The target is a DUF2528 family protein from Pseudoalteromonas.

Target sequence: MSNFERVIVTCNNDYEVTFAIDHSKINEAQWHQLNNFWIDAEDRLDEADGNVMTAVLVHLAKHCMCLQVTHDYNSYGVMSAFDCEKGEGQEGWPKMDGSQGILIQHCEPFEFVVDPDCDVTSKAIDAMPKLPRPSEEWL

Starting minibinder: SKARNMRKILAYFWMIDQFQGAKSPLSVKIAIDYLNEMKEIAEKGDEEMKEIYEEAKKIVEELIKNQ

Structure prediction before any mutation:
């Protein structure tokens, strides 16, 4: 019934990135295109037990973590980094404001670990959530 | 701080590592930009930071060579 899904990637049981997915705007072939842009695509897919959305979102979460570290971004800053008009854009990635099917809803503050082990949980939701706020996580 | 700078160097290294084998001129340009950020940190950093920078440099040099 719902085309929307909340997906939480938890890395080292500590760092969480929360995504919201609009399945009416991104399909399996597009997930494979995103996965195949980067090295080790087959390994990521195998680690995700063939679930290509999971493979992509784990990789994206690791990238989001790096952006938080290199630029001191909050959730809004991370989301905006993928938009060539609001930020610099991220090669290989679409905008992450939900307009193309992927929203970065929240990046939890964390103790940084490079290339952590991640677990994924998900749940159907009734609507896409609001965008992260520009200033709330900076307070 | 030393710990904050180490986290930045490691984050840049991970992002550069993801570009291994890339052919796109834009990907190579981005990797070079990341390496330059690492260089600025490593020049003021300890031996470990310098070693990580040198490893990243090898990756970026290979990307450039394959252009």
């Amino acid at each position: 019934m719902s085309n929307f899904e909340r997906v939480i990637v938890t890395c080292n049981n500590d760092y969480e990135v929360t995504f919201a997915i609009d399945h009416s705007k991104i399909n399996e072939a597009q997930w494979h295109q995103l996965n195949n842009f980067w090295i080790d695509a087959e390994d990521r897919l195998d680690e995700a037990d063939g679930n290509v959305m999971t493979a992509v979102l784990v990789h994206l979460a690791k990238h989001c973590m790096c952006l938080q570290v290199t630029h001191d971004y909050n959730s809004y800053g991370v989301m905006s980094a993928f938009d060539c008009e609001k930020g610099e854009g991220q090669e290989g990635w679409p905008k992450m404001d939900g307009s193309q099917g992927i929203l970065i809803q929240h990046c939890e503050p964390f103790e940084f670990v490079v290339d952590p082990d991640c677990d994924v949980t998900s749940k159907a939701i009734d609507a896409m959530p609001k965008l992260p706020r520009p200033s709330e996580e900076w307070l | 701080s030393k710990a904050r700078n180490m986290r930045k160097i490691l984050a840049y290294f991970w992002m550069i590592d993801q570009f291994q084998g890339a052919k796109s001129p834009l990907s190579v340009k981005i990797a070079i930009d990341y390496l330059n950020e690492m260089k600025e940190i490593a020049e003021k950093g300890d031996e470990e930071m310098k070693e990580i920078y040198e490893e990243a440099k090898k990756i970026v040099e290979e990307l450039i060579k394959n252009q």

Every structure and binding outcome here is a prediction from a modeled interface, not a measurement.

## Variant 1: W14D, Q18I

Both substitutions fall in binder helix 1, where W14 lies against target H59, K62, H63 and C66, and Q18 meets target W38 and H59. Computed binding goes down sharply, and the starting sequence remains the working design. No reliable bound arrangement emerges. Trading a broad aromatic ring for a small charged group is a likely cause, though Q18I may contribute.

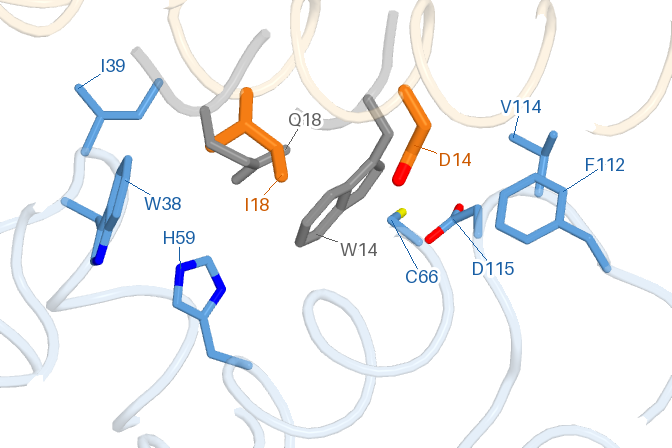
W14D and Q18I, with old side chains gray, new ones orange and target residues, including W38, H59 and C66, blue. Here and below, any dashes link polar atoms that lie close in one sampled model; the text counts only contacts that most of the models share.

## Variant 2: F19L

Binder F19, in helix 1, rests against target W38. The variant with leucine ranks worse and is set aside. L19 still reaches W38, suggesting that a branched aliphatic group fits here less well than a flat ring.

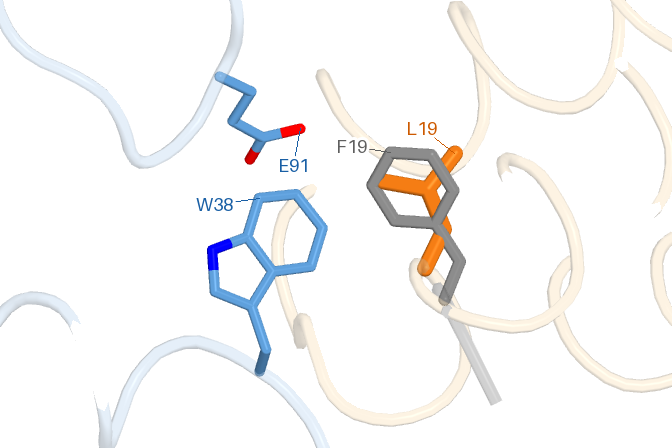
F19L beside target W38 and E91.

## Variant 3: A11P, F19S

In binder helix 1, A11 nestles among target C66, V69 and F112, while F19 touches target W38. The pair is predicted to be strongly deleterious, and the binder cannot be placed with confidence. Proline may distort the helix and serine removes a ring, but their effects cannot be separated.

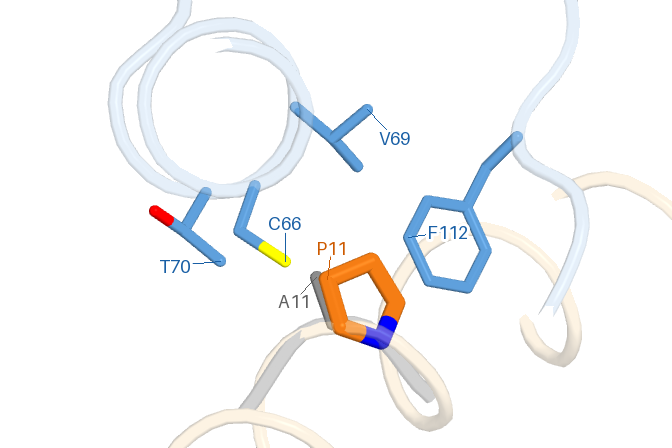
A11P among target C66, V69, T70 and F112.

## Variant 4: I30T

Binder I30, in helix 2, only grazes target E91. With threonine, computed binding goes up, and I30T enters the working design. T30 also just brushes E91, while binder M15 loses target T70 and binder S24 and L26 lose their E91 contacts. These changes do not explain the gain, though a smaller polar residue may be better tolerated near a carboxylate.

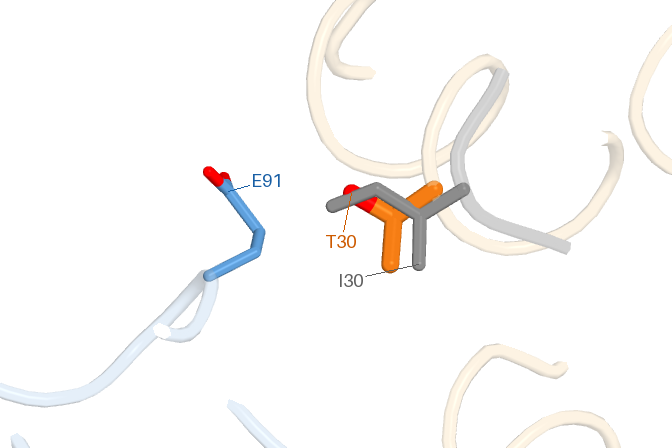
I30T near target E91.

## Variant 5: I16V, Q20R

Binder I16, in helix 1, has no consistent partner on the target, and Q20, in the following loop, leans on target I39. The substitutions are predicted to be beneficial together, and both are kept. V16 still lacks a steady contact, R20 retains I39, and binder T30 now settles against target E91. A small adjustment between the helices is possible, but neither substitution can be credited alone.

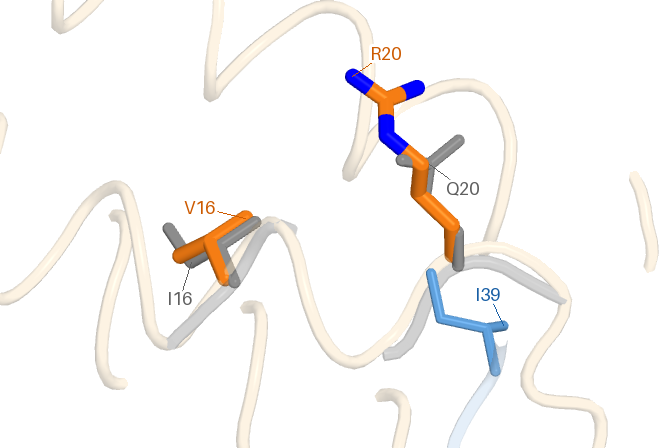
Q20R and I16V with target I39.

## Variant 6: L26S

In the current working design, L26 of binder helix 2 again lies against target E91. Serine is predicted to stabilize the complex and is carried forward. S26 hydrogen-bonds to E91, and binder S27 adds a backbone hydrogen bond to the same residue. The carboxylate probably prefers these donors to a hydrocarbon neighbor.

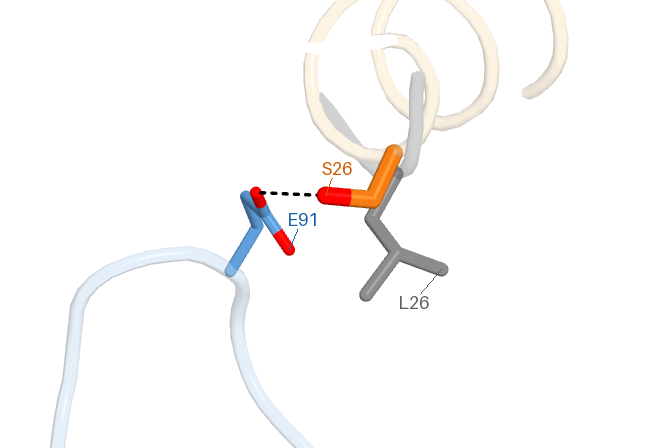
L26S next to target E91.

## Variant 7: Y12W

Binder Y12, in helix 1, sits against target T70. Tryptophan is predicted to be neutral, so tyrosine stays. W12 spans target T70 and H71, and binder K8 gains a salt bridge to target D72. Either ring appears adequate, and the added contacts bring no evident benefit.

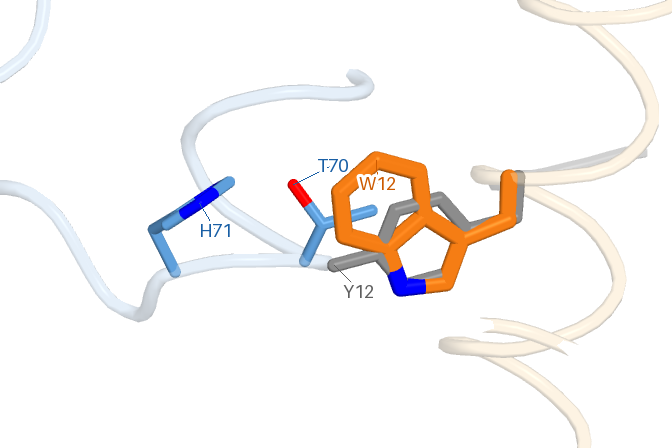
Y12W beside target T70 and H71.

## Variant 8: Y12D, F19Y

Binder Y12 contacts target T70, while F19, further along helix 1, now rests on target E91 in the working design. The variant scores far below that design and has no dependable bound structure. Aspartate removes a ring, adds a charge and suits helices poorly, making it the likelier culprit, although this pair alone cannot establish that.

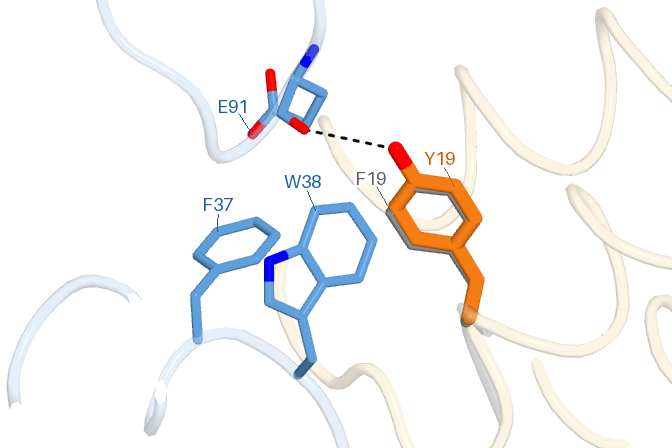
F19Y with target F37, W38 and E91.

## Variant 9: Q18N, S27V

Binder Q18, in helix 1, touches target H59. S27, in binder helix 2, lies against target E91 and hydrogen-bonds to it through backbone and side chain. Computed binding goes down steeply with the pair. N18 contacts target W38 instead, and V27 touches target F37 and E91 without those hydrogen bonds. Binder F19 also loses E91. Removing the serine hydroxyl plausibly hurts, but so might shortening residue 18.

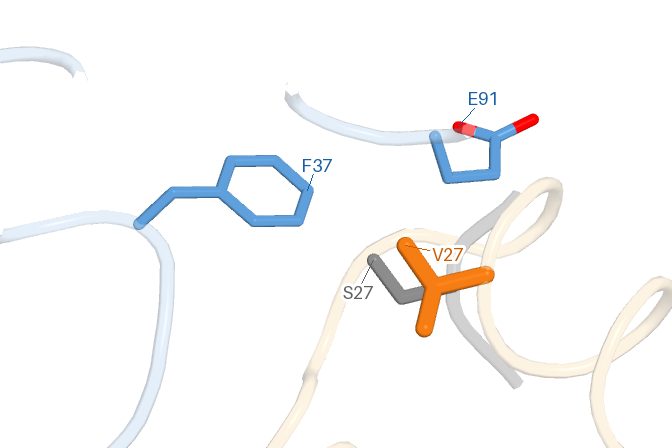
S27V near target F37 and E91.

## Variant 10: F19Y

This substitution adds a hydroxyl to binder F19, whose ring meets target E91. The variant ranks about level with the working design, which keeps F19. Y19 touches target W38 and E91 and hydrogen-bonds to the E91 backbone. Preserving the ring seems sufficient, which points to Y12D as the main liability in variant 8.

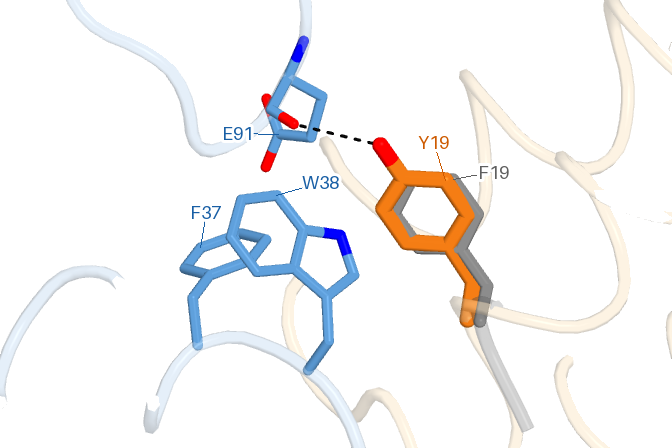
F19Y alongside target F37, W38 and E91.

## Variant 11: F19Q

A flexible amide replaces the binder ring that lies against target E91. This is predicted to destabilize the complex greatly. Q19 scarcely reaches E91, binder S27 loses its backbone hydrogen bond there, and binder W14 loses target V114 and D115. The ring may therefore help seat both helices.

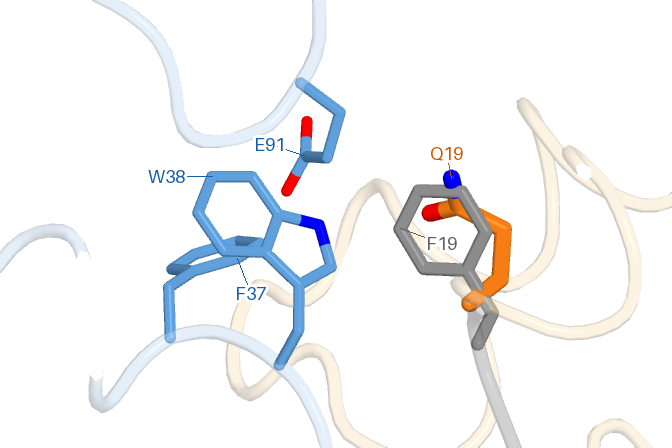
F19Q near target F37, W38 and E91.

## Variant 12: R7K, Y12K

In binder helix 1, R7 lies along target F112 and Y12 against target T70. With lysine at both positions, the variant scores below the working design. Each lysine keeps its predecessor's partner, but binder M15 loses target H63. A slender chain may be a poor replacement for the ring at 12, though R7K could share the cost.

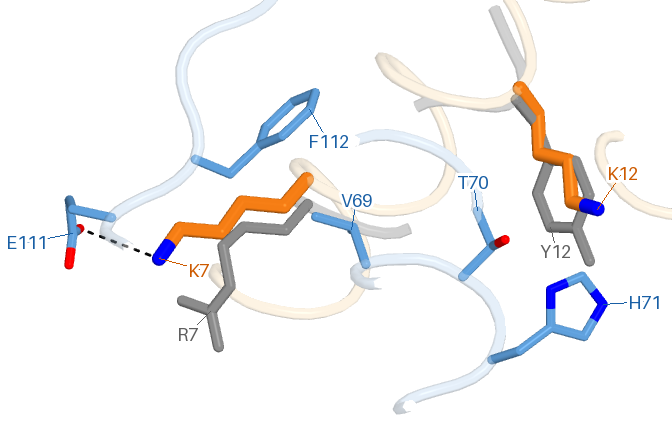
R7K and Y12K with target residues including T70, H71 and F112.

## Variant 13: A11M, Q18S

Binder A11 fits among target C66, V69 and F112, and Q18, on the same helix, meets target H59. The variant ranks far worse. Its placement on the target is uncertain, leaving no contacts to interpret. Methionine probably overfills the space around alanine, but the shorter side chain at 18 may also matter.

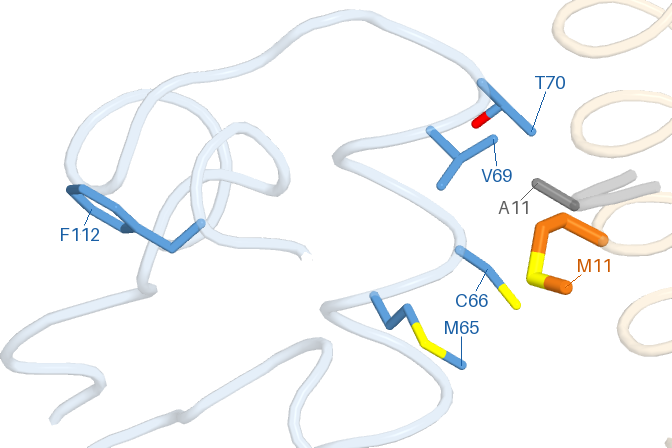
A11M among target M65, C66, V69, T70 and F112.

## Variant 14: M15Q, T30H

Binder M15, in helix 1, stretches across target H63, C66 and T70, while T30, in helix 2, touches target E91. The combination is predicted to be highly deleterious. Q15 keeps H63 and C66 but loses T70, and H30 only skims E91. Burying a polar amide at 15 or accommodating a bulkier residue at 30 could account for the drop.

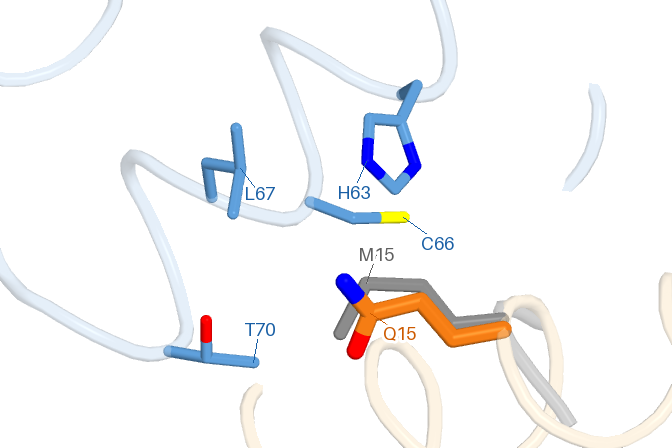
M15Q facing target H63, C66, L67 and T70.

## Variant 15: L10V, F19V

Two side chains in binder helix 1 shrink: L10, which contacts target V114, and F19, which contacts target E91. Computed binding goes far down. V10 hardly reaches target F112 and V114, and V19 touches target W38 instead of E91. Binder S24 gains a hydrogen bond to E91, but S27 loses its backbone bond, and binder W14 parts from target V114 and D115. Valine's short reach and low helix propensity may hurt at either site.

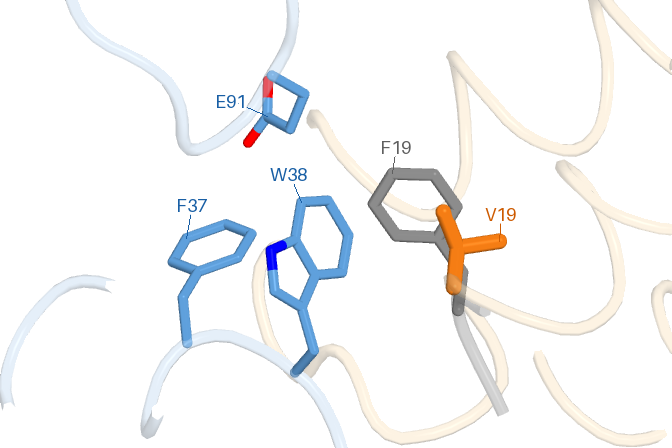
F19V beside target F37, W38 and E91.

## Variant 16: Y12E

Glutamate replaces the binder tyrosine resting on target T70. The variant scores far below the working design. E12 still touches T70, but nearby contacts rearrange. Binder R7 leaves target F112 for a salt bridge with target E111, binder K8 loses target V69, and binder W14 trades target V114 for F112. An acid in place of the ring seems to shift how helix 1 sits.

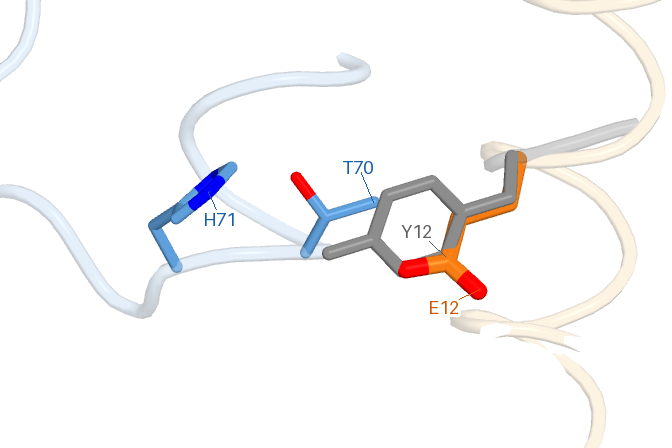
Y12E next to target T70 and H71.

## Variant 17: K8D, L10A

Early in binder helix 1, K8 lies against target V69 and L10 against target V114. The substitutions are predicted to destabilize the complex severely. D8 makes only glancing contact with target V69 and T70, as does A10 with target F112 and V114. Both are probably too short to cover this surface, and the charge reversal near target D72 may add a penalty.

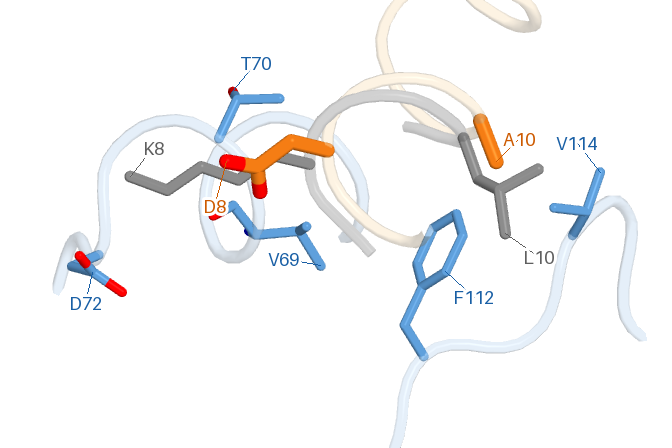
K8D and L10A with target V69, T70, D72, F112 and V114.

## Variant 18: F19E

An acid takes the place of binder F19, whose ring adjoins target E91. The variant ranks much worse. E19 puts a negative charge near E91, binder S27 loses its side-chain hydrogen bond and packing there, and binder W14 loses target D115. Binder S24 picks up target F37 and E91. Charge repulsion likely compounds the loss of the ring.

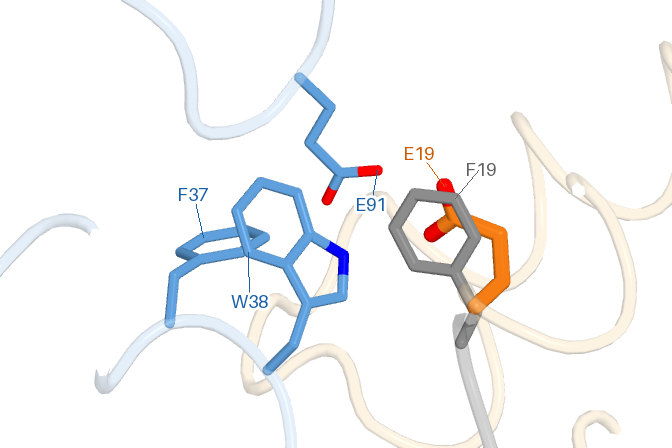
F19E with target F37, W38 and E91.

## Variant 19: R7Q

Binder R7, in helix 1, runs alongside target F112. Glutamine leaves computed binding essentially unchanged, so arginine is retained. Q7 keeps the F112 contact, suggesting that this position relies more on the side chain's methylene groups than on its charge.

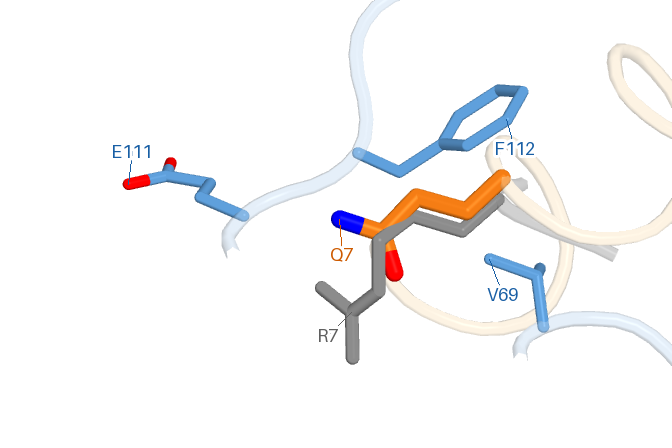
R7Q near target V69, E111 and F112.

## Final design

The best design is variant 6, which carries I16V, Q20R, L26S and I30T. It ranks far better than the start, and its interface is predicted with confidence.

Final sequence: SKARNMRKILAYFWMVDQFRGAKSPSSVKTAIDYLNEMKEIAEKGDEEMKEIYEEAKKIVEELIKNQ

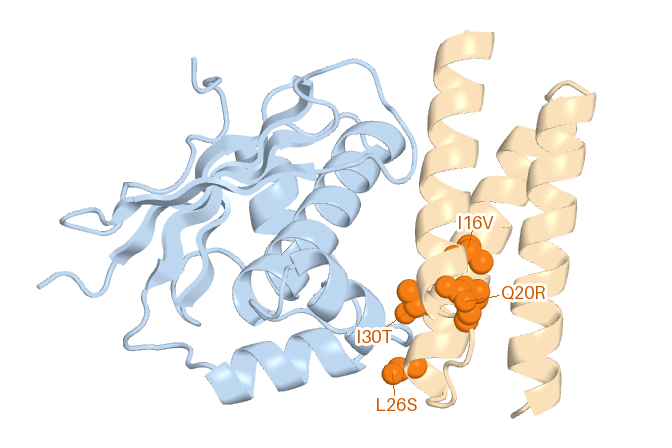
The final complex, with the target pale blue, the binder pale orange and side chains that differ from the start as orange spheres.

## What the predictions favor

Binder helix 1 carries most of the modeled interface. The predictions favor a small A11 against target C66, V69 and F112, a broad W14 reaching from the target's H59–C66 stretch to V114 and D115, and nonpolar reach at L10 and M15. Binder K8 and Q18 cover target V69 and H59. All of these positions change only in pairs, so their individual importance is inferred.

Single substitutions give firmer support for aromatic rings at binder positions 12 (tyrosine or tryptophan) and 19 (phenylalanine or tyrosine). Around target E91, the predictions favor small hydroxyl-bearing residues on binder helix 2, with S26 and S27 donating hydrogen bonds and T30 alongside. Binder V16 and R20 help as a pair, and position 7 accepts arginine or glutamine.

The predictions disfavor acids at binder positions 12 and 19 and every nonaromatic replacement tried at 19. Paired substitutions also caution against proline or bulk at 11, shorter side chains along the contact face of helix 1, and losing the hydrogen bonds to target E91.